An aspartate on a surface loop of the target, the molybdopterin synthase sulfur carrier subunit, sat among hydrogen-bonding and charged side chains from an antibody Fv. Whether a replacement strengthened, weakened or preserved binding was assessed by computation, and the structures were likewise modelled, not measured.

Target: MFVNKNIVSSDGCLESERTTGEVSVKLFAGVAELAGVKELRVSVKHFTVSEVRYALGTQLPKVASLLSRSAIAVDGRYATDDEVLCSDSEIAVIPPVSGG

Starting Fv: VH: EVQLQESGPSLVKPSQTLSLTCSVTGDSIAGGVWSWIRKFPGNKLEYMGYIEILDLTAYHPSLKSRISITRDTSKNQYYLQLNSVTTEDTATYYCASHRSYVWGAGTTVTVSS VL: DIVLTQSPATLSVTPGDSVSLSCRASQSVGDALHWYQQKSHESPRLLIKYATTLESGIPSRFSGSGSGTDFTLSINSVETEDFGMYFCQQRYSSPTTFGGGTKLEIK

This is the structural model for those sequences.
Amino acid sequence: MFVNKNIVSSDGCLESERTTGEVSVKLFAGVAELAGVKELRVSVKHFTVSEVRYALGTQLPKVASLLSRSAIAVDGRYATDDEVLCSDSEIAVIPPVSGG
Amino acid sequence: EVQLQESGPSLVKPSQTLSLTCSVTGDSIAGGVWSWIRKFPGNKLEYMGYIEILDLTAYHPSLKSRISITRDTSKNQYYLQLNSVTTEDTATYYCASHRSYVWGAGTTVTVSS
Amino acid sequence: DIVLTQSPATLSVTPGDSVSLSCRASQSVGDALHWYQQKSHESPRLLIKYATTLESGIPSRFSGSGSGTDFTLSINSVETEDFGMYFCQQRYSSPTTFGGGTKLEIK
Repeated sequence: MFVNKNIVSSDGCLESERTTGEVSVKLFAGVAELAGVKELRVSVKHFTVSEVRYALGTQLPKVASLLSRSAIAVDGRYATDDEVLCSDSEIAVIPPVSGG
Repeated sequence: EVQLQESGPSLVKPSQTLSLTCSVTGDSIAGGVWSWIRKFPGNKLEYMGYIEILDLTAYHPSLKSRISITRDTSKNQYYLQLNSVTTEDTATYYCASHRSYVWGAGTTVTVSS
Repeated sequence: DIVLTQSPATLSVTPGDSVSLSCRASQSVGDALHWYQQKSHESPRLLIKYATTLESGIPSRFSGSGSGTDFTLSINSVETEDFGMYFCQQRYSSPTTFGGGTKLEIK
């Protein structure tokens, strides 16, 4: 019996789920251009993708609309908004391709 | 179990391009974050950069004008190119998996005339 | 860049001694601080991730503590196989950086 990998599988990184913290987020393509930065630190109340999306939209109102249509990748894999992050997760914001 | 192995020349002349290959087994490089790290004489480590999904890359700012990281997912290999090398680029070069924290064995490259 | 300062640079001990290795960050890195061991002619091996979490397969004589700027790797009752280099790494902010290392050697 093979065990399916779960992208939120336990890796020991989020044992203190109630901690607030910061994560580093890289912005690509049109999101980076509109934001005027390629990378920033984002303060989050919970280490989740949804909280990162919310905090980014708050810190960078200009990109909020494009951000809502953008994918978020965590450690080189696309993530859903309810996925849990590690403090060292590589987070990428990837806007939709042309004509979005 | 992920395993990484570096390969490439052990000697490169100044002003040339250093080219290294990382061969990965036990995981697909189509996903994940795949890094290059080097250790200088004197044990100083430098994180050079990485490649991930959609061939997105991030590079150390001091190397940004000279470095290129690419991949070939059909061969499960990713590559380092470092242009215009000097003797200051002499180091042991490692490829590494970000998520698993696993490093290759390393390959020592000497830049010398 | 976030500078990680490891001390001491060299630590000479007798097998059976207990030791502590320090890693101090120039600014807070939260818990995004990892410890590696590297023996001669080997690749680095992860010991501790997120400051305190022991990696699977690592002997329980290794432990990590600290958060923010001050971190400690402890080895209870050093064994002969433990001699080598120890590095801390922060993954809090780009560029990811490493400490200068502590060499653990036999007295």

That aspartate was Asp88, and its acidic neighbours included Asp75 and Glu90. Numbering runs sequentially along each chain; antibody residues are marked VH or VL, and unmarked residues are the target's. Each candidate was built on the baseline, the best design so far.

The first candidate changed VH Tyr50, which lay against Lys26 and hydrogen-bonded to Glu90, to Asn. Our model suggested that this severely hindered recognition. No reliable pose emerged; Asn was probably too short to span those partners.

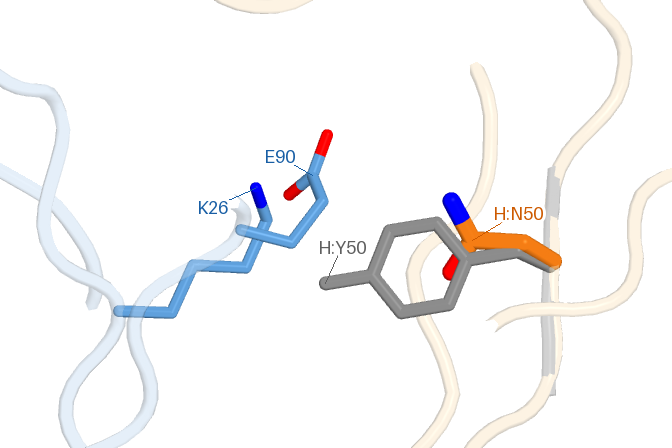
VH Tyr50 to Asn, overlaid on the baseline pose near Lys26 and Glu90, with the old side chain gray, the new orange and target residues blue. Dashes in these pictures mark polar contacts in a single prediction; the text counts only contacts that most of the models share.

Next came VH Val33 to Leu with VL Ala32 to Pro, at positions touching Asp75 and Ser87 respectively. Predicted binding remained comparable, and the baseline stood. Leu added Glu90 and Pro added Asp88, but hydrogen bonds to Asp11 and Lys26 disappeared elsewhere, perhaps cancelling any gain.

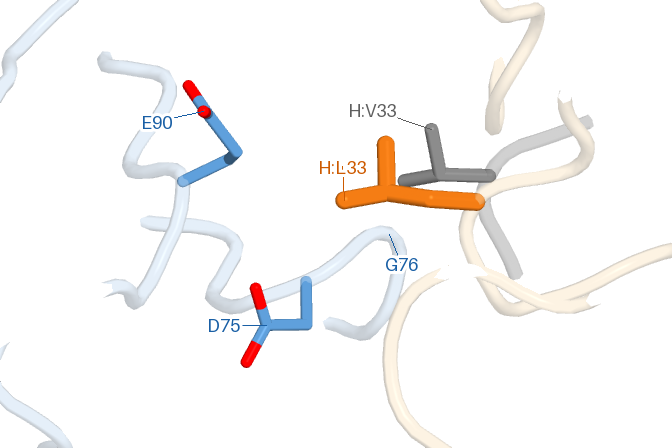
VH Val33 to Leu, with Asp75, Gly76 and Glu90.

VL Thr53, which only grazed Gly12, was changed to Val. The modelled interaction kept its strength, and the replacement was not adopted. Val rested against Leu14, apparently too peripheral a contact to matter.

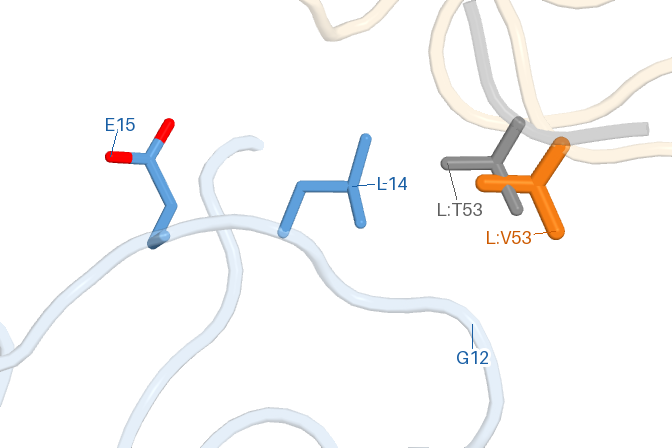
VL Thr53 to Val, with Gly12, Leu14 and Glu15.

VH Ile53, nestled against Gly76 and Tyr78, became Tyr. The model indicated much poorer recognition. It found no convincing pose, suggesting that the ring did not fit the space Ile had filled.

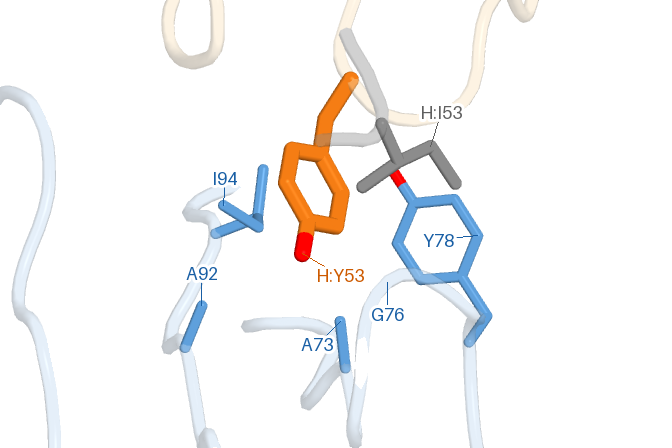
VH Ile53 to Tyr, overlaid on the baseline pose near Gly76 and Tyr78.

Another candidate changed VH Tyr50, the partner of Lys26 and Glu90, to Asp. Predicted binding deteriorated sharply. The Fv adopted a different pose, with Asp scarcely reaching Lys26. Like Asn, it lacked the ring's reach, and Glu90 may also have repelled it.

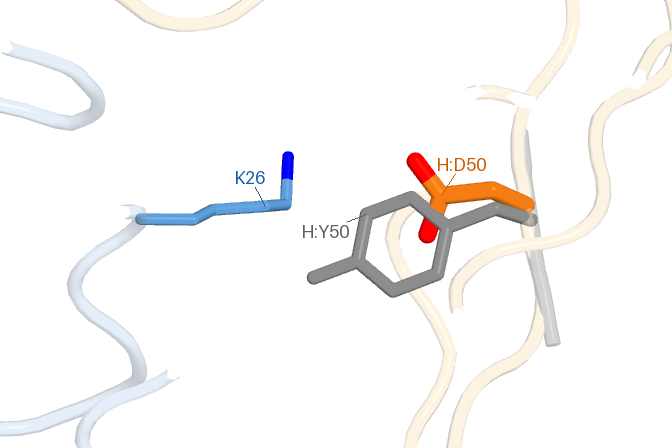
VH Tyr50 to Asp near Lys26, with the old binder overlaid on the new pose.

VH Ile53 to Leu revisited the contact with Gly76 and Tyr78. The computed interaction lost much of its strength, with no dependable pose. Since Leu and Ile differ only in branching, this spot seemed to select for shape beyond mere hydrophobicity.

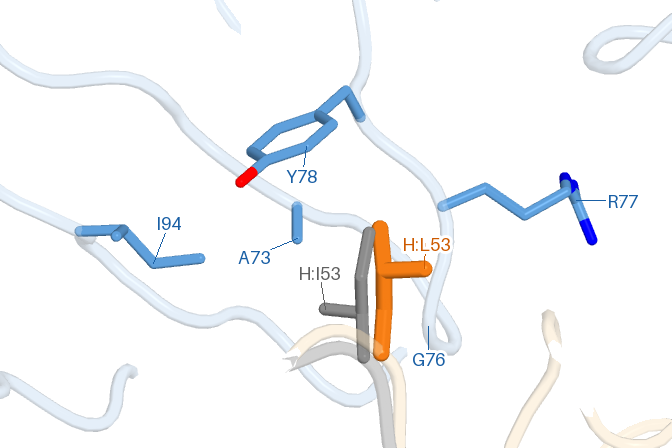
VH Ile53 to Leu, overlaid on the baseline pose near Gly76 and Tyr78.

VH Val33 to Thr, beside Asp75, was paired with VL Tyr50 to Arg; that Tyr touched Cys13 and Cys86 and hydrogen-bonded to Asp88. Our model suggested that recognition suffered badly. Without a trustworthy pose, neither replacement could be singled out, though a positive charge near Asp88 was evidently no guarantee.

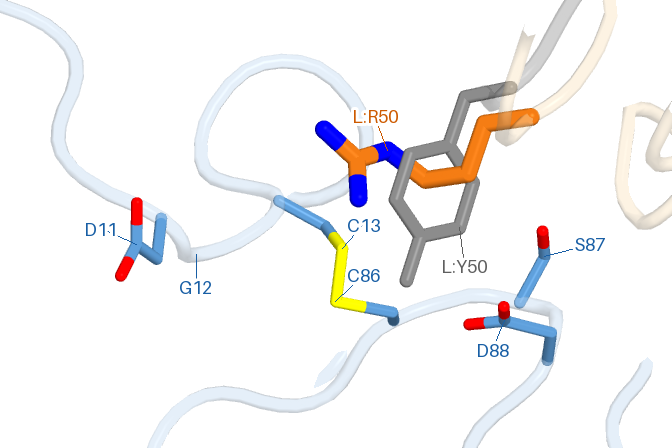
VL Tyr50 to Arg, with Cys13, Cys86 and Asp88.

VH Val33, still against Asp75, was then changed to Leu alone. Predicted binding improved, and this became the baseline. Leu reached Gly76 and Glu90 as well, although VH Tyr50 lost hold of Glu90. The extra packing may have helped, and VL Pro32 may have masked that benefit earlier.

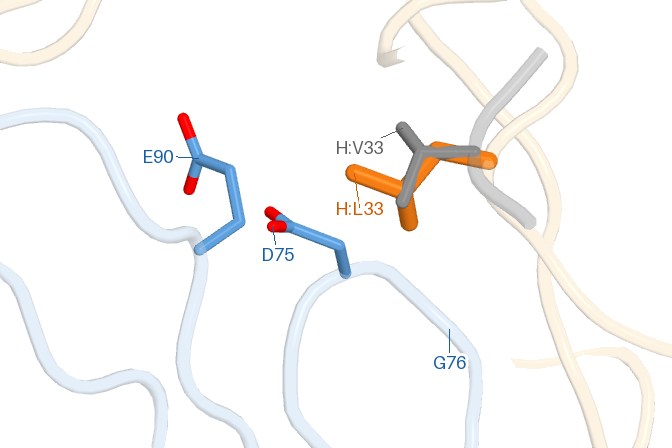
VH Val33 to Leu, with Asp75, Gly76 and Glu90.

VL Asp31 to Asn came with VL Ala32 to Val. The Asp had hydrogen-bonded to Ser87, while the Ala now only brushed Ser87 and Asp88. The modelled interaction fell far below the baseline. Asn lost the hydrogen bond, Val pressed on Asp88, and VH Arg99 lost its salt bridge to Asp11. These losses plausibly outweighed gains elsewhere, including a salt bridge from VL Arg91 to Asp88.

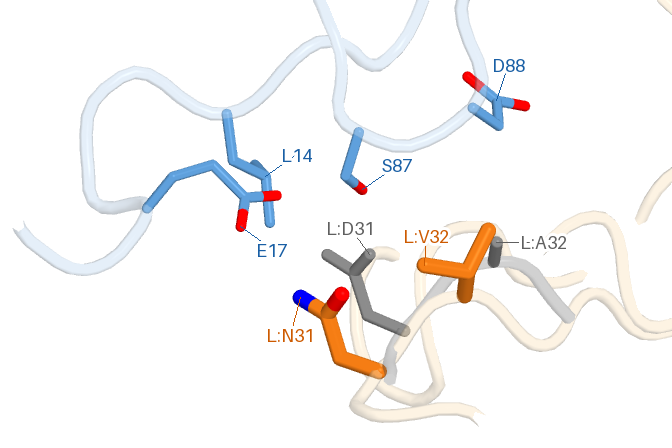
VL Asp31 to Asn and VL Ala32 to Val, with Ser87 and Asp88.

VH Gly32, whose backbone hydrogen-bonded to that of Gly76, became Asp. The model pointed to greatly impaired recognition and settled on no credible pose. So close an approach may leave little room for a side chain, especially an acid near Asp75.

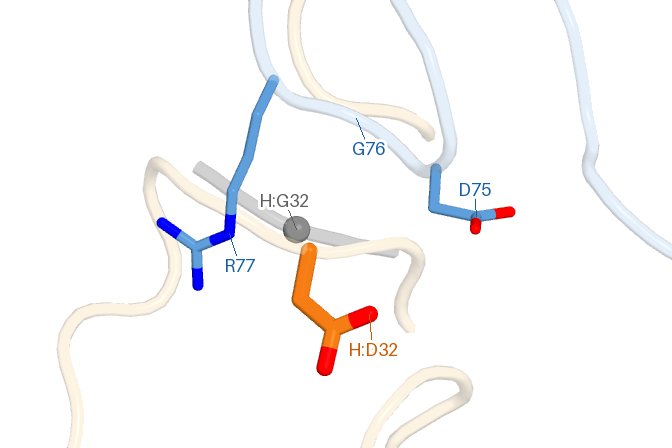
VH Gly32 to Asp, overlaid on the baseline pose near Asp75, Gly76 and Arg77.

VL Tyr50 to Phe removed the hydroxyl from the ring touching Cys13, Cys86 and Asp88. Predicted binding deteriorated. Phe kept the packing but could not hydrogen-bond to Asp88, which likely explained the decline.

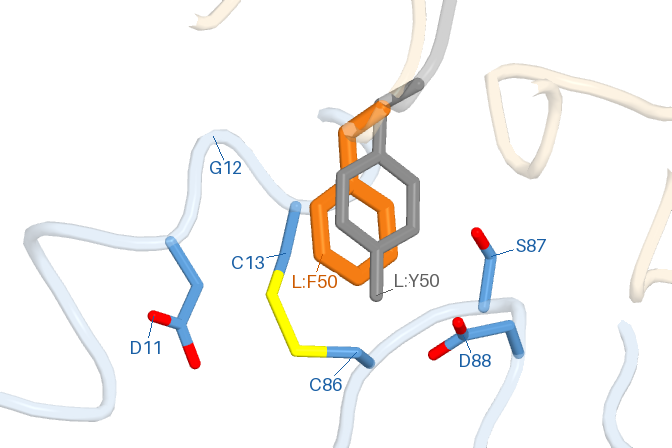
VL Tyr50 to Phe, with Cys13, Cys86 and Asp88.

The next candidate combined VH Ile53 to Val, at Gly76 and Tyr78, with VH Tyr101 to Phe, where the ring now hardly met Asp88. The computed interaction lost strength. Val kept Tyr78 but missed Gly76, while Phe stayed marginal. That fitted a need for Ile's shape, though the replacements were not separated.

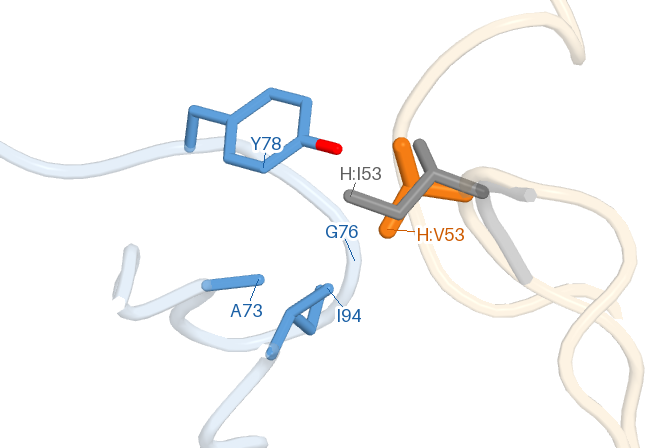
VH Ile53 to Val, with Gly76 and Tyr78.

VL Tyr50, the partner of Cys13, Cys86 and Asp88, was changed to Ser. Our model suggested a steep drop in recognition. Ser made no lasting contact, and VH Arg99 lost a salt bridge to Asp88. Set beside the milder Phe result, this implied that both ring and hydroxyl contributed.

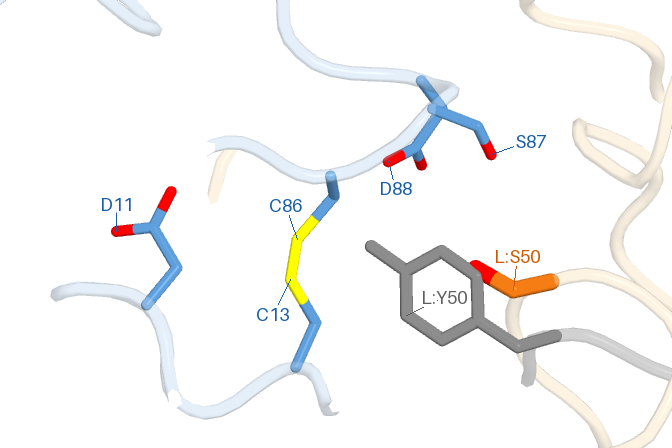
VL Tyr50 to Ser, with Cys13, Cys86 and Asp88.

VH His98 to Tyr was joined by VH Tyr101 to Phe; the old residues only skimmed Glu90 and Asp88 respectively. Predicted binding improved, and both entered the baseline. The new Tyr lay against Asp75 and Glu90 and hydrogen-bonded to the Asp88 backbone, while VL Arg91 gained a salt bridge to Asp88. Phe remained marginal, so the Tyr's reach was a plausible cause, although it was never tested alone.

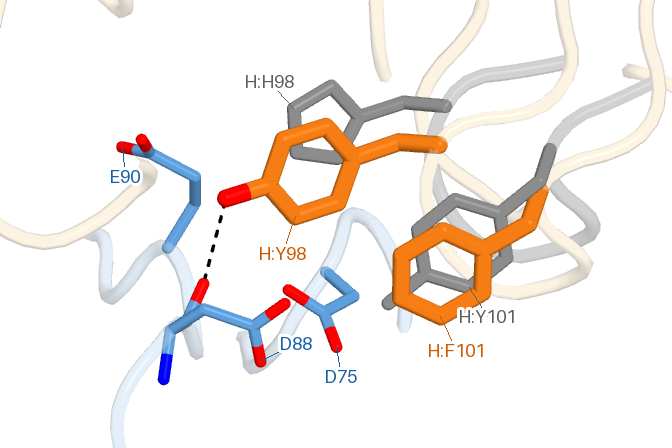
VH His98 to Tyr and VH Tyr101 to Phe, with Asp75, Asp88 and Glu90.

VH Leu54 to Phe, at Ile94, accompanied VL Tyr92 to Asp. That Tyr had hydrogen-bonded to Glu22 and held Arg41 through packing and a backbone hydrogen bond. The modelled interaction weakened drastically, leaving no reliable pose. Phe may have crowded Ile94, or Asp may have repelled Glu22.

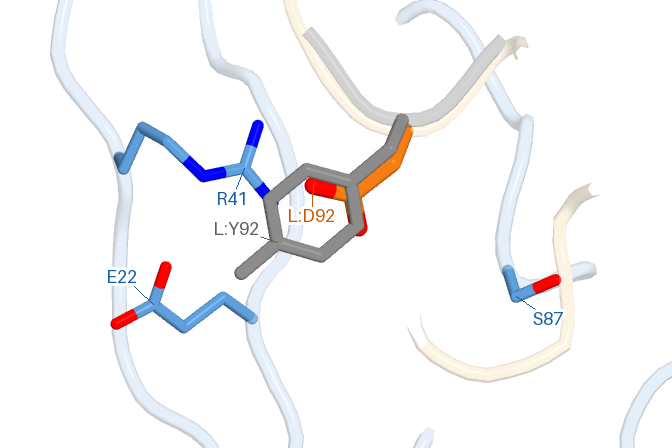
VL Tyr92 to Asp, overlaid on the baseline pose near Glu22 and Arg41.

Another pair changed VH Leu54, against Ile94, to Arg, and VL Arg91, salt-bridged to Asp88, to Thr. The model indicated far poorer recognition and offered no convincing pose. Either a charge on a hydrophobic patch or the loss of Asp88's counter-charge could have been responsible.

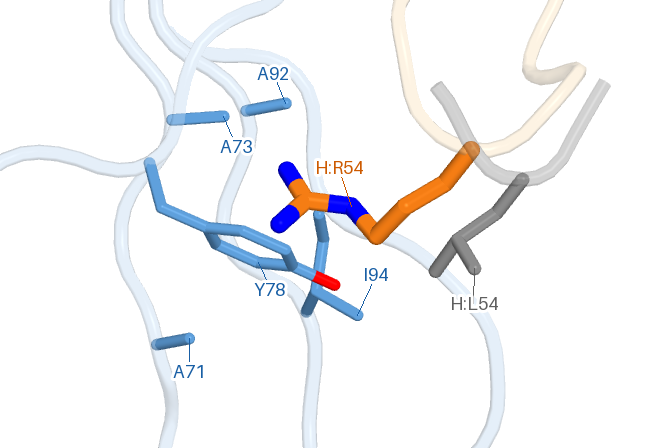
VH Leu54 to Arg, overlaid on the baseline pose near Ala73, Ala92 and Ile94.

VH Glu52, resting on Gly76, became Met. Predicted binding improved, and Met was carried forward. It kept Gly76 and added Ala92, while VH Leu33 regained a contact with Gly76 lost at the previous baseline change. A flexible nonpolar chain probably suited these small residues better than a carboxylate, particularly on an acidic surface.

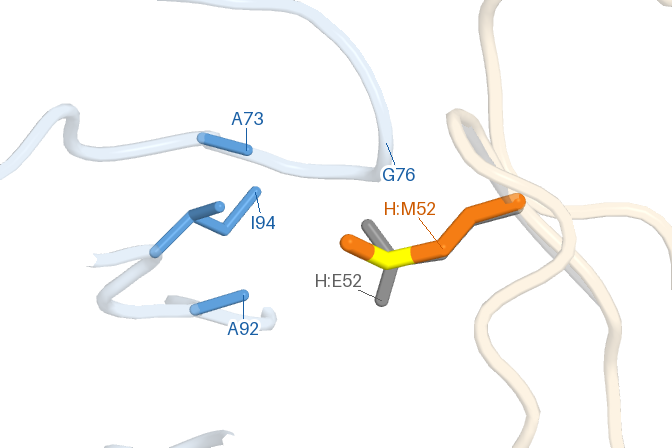
VH Glu52 to Met, with Gly76 and Ala92.

VH Leu33, which touched Asp75, Gly76 and Glu90 and made a backbone hydrogen bond to Asp75, was returned to Val. The computed interaction kept about the same strength, so Leu stayed. Val retained only the Asp75 packing, and VH Tyr98 lost its contact there. The contacts did not explain this tolerance; Leu's earlier advantage may have depended on its neighbours.

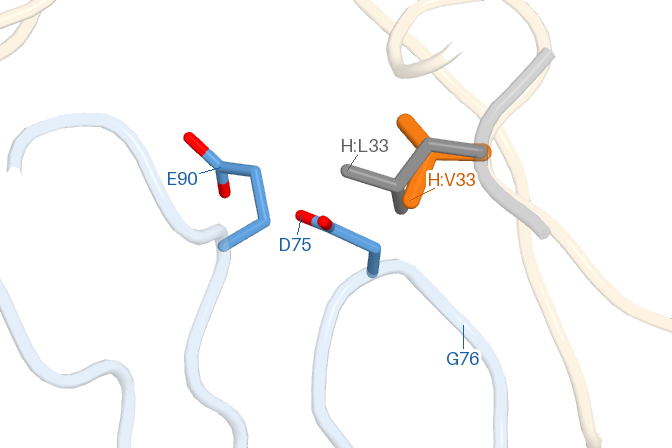
VH Leu33 to Val, with Asp75, Gly76 and Glu90.

The best design therefore carried Leu33, Met52, Tyr98 and Phe101, all in VH. It was predicted to bind far better than the start, through a confidently modelled interface.

Final Fv: VH: EVQLQESGPSLVKPSQTLSLTCSVTGDSIAGGLWSWIRKFPGNKLEYMGYIMILDLTAYHPSLKSRISITRDTSKNQYYLQLNSVTTEDTATYYCASYRSFVWGAGTTVTVSS VL: DIVLTQSPATLSVTPGDSVSLSCRASQSVGDALHWYQQKSHESPRLLIKYATTLESGIPSRFSGSGSGTDFTLSINSVETEDFGMYFCQQRYSSPTTFGGGTKLEIK

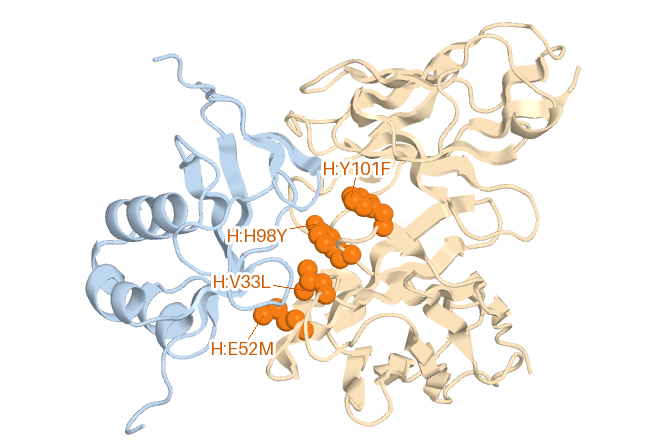
The final complex, with the target pale blue, the Fv pale orange and side chains that differ from the start as orange spheres.

Around Asp88, the predictions favored hydrogen-bond donors and positive charge: VL Tyr50 with both ring and hydroxyl, and VH Tyr98 reaching the backbone, alongside VL His34, VL Arg91 and VH Arg99. Near Gly76 they favored close, uncharged packing, with Gly at VH 32, Ile at VH 53 and Met at VH 52, while VH 33 accepted Leu or Val in the final setting. Lys26 and Glu90 called for a long aromatic side chain, VH Tyr50. Paired replacements gave less certain support for keeping VH Leu54 on Ile94, VL Tyr92 at Glu22 and Arg41, and VL Asp31 and VL Ala32 by Ser87. The changes to avoid, by these predictions, were shortening either Tyr50, reshaping VH Ile53, and introducing acids beside the target's own carboxylates.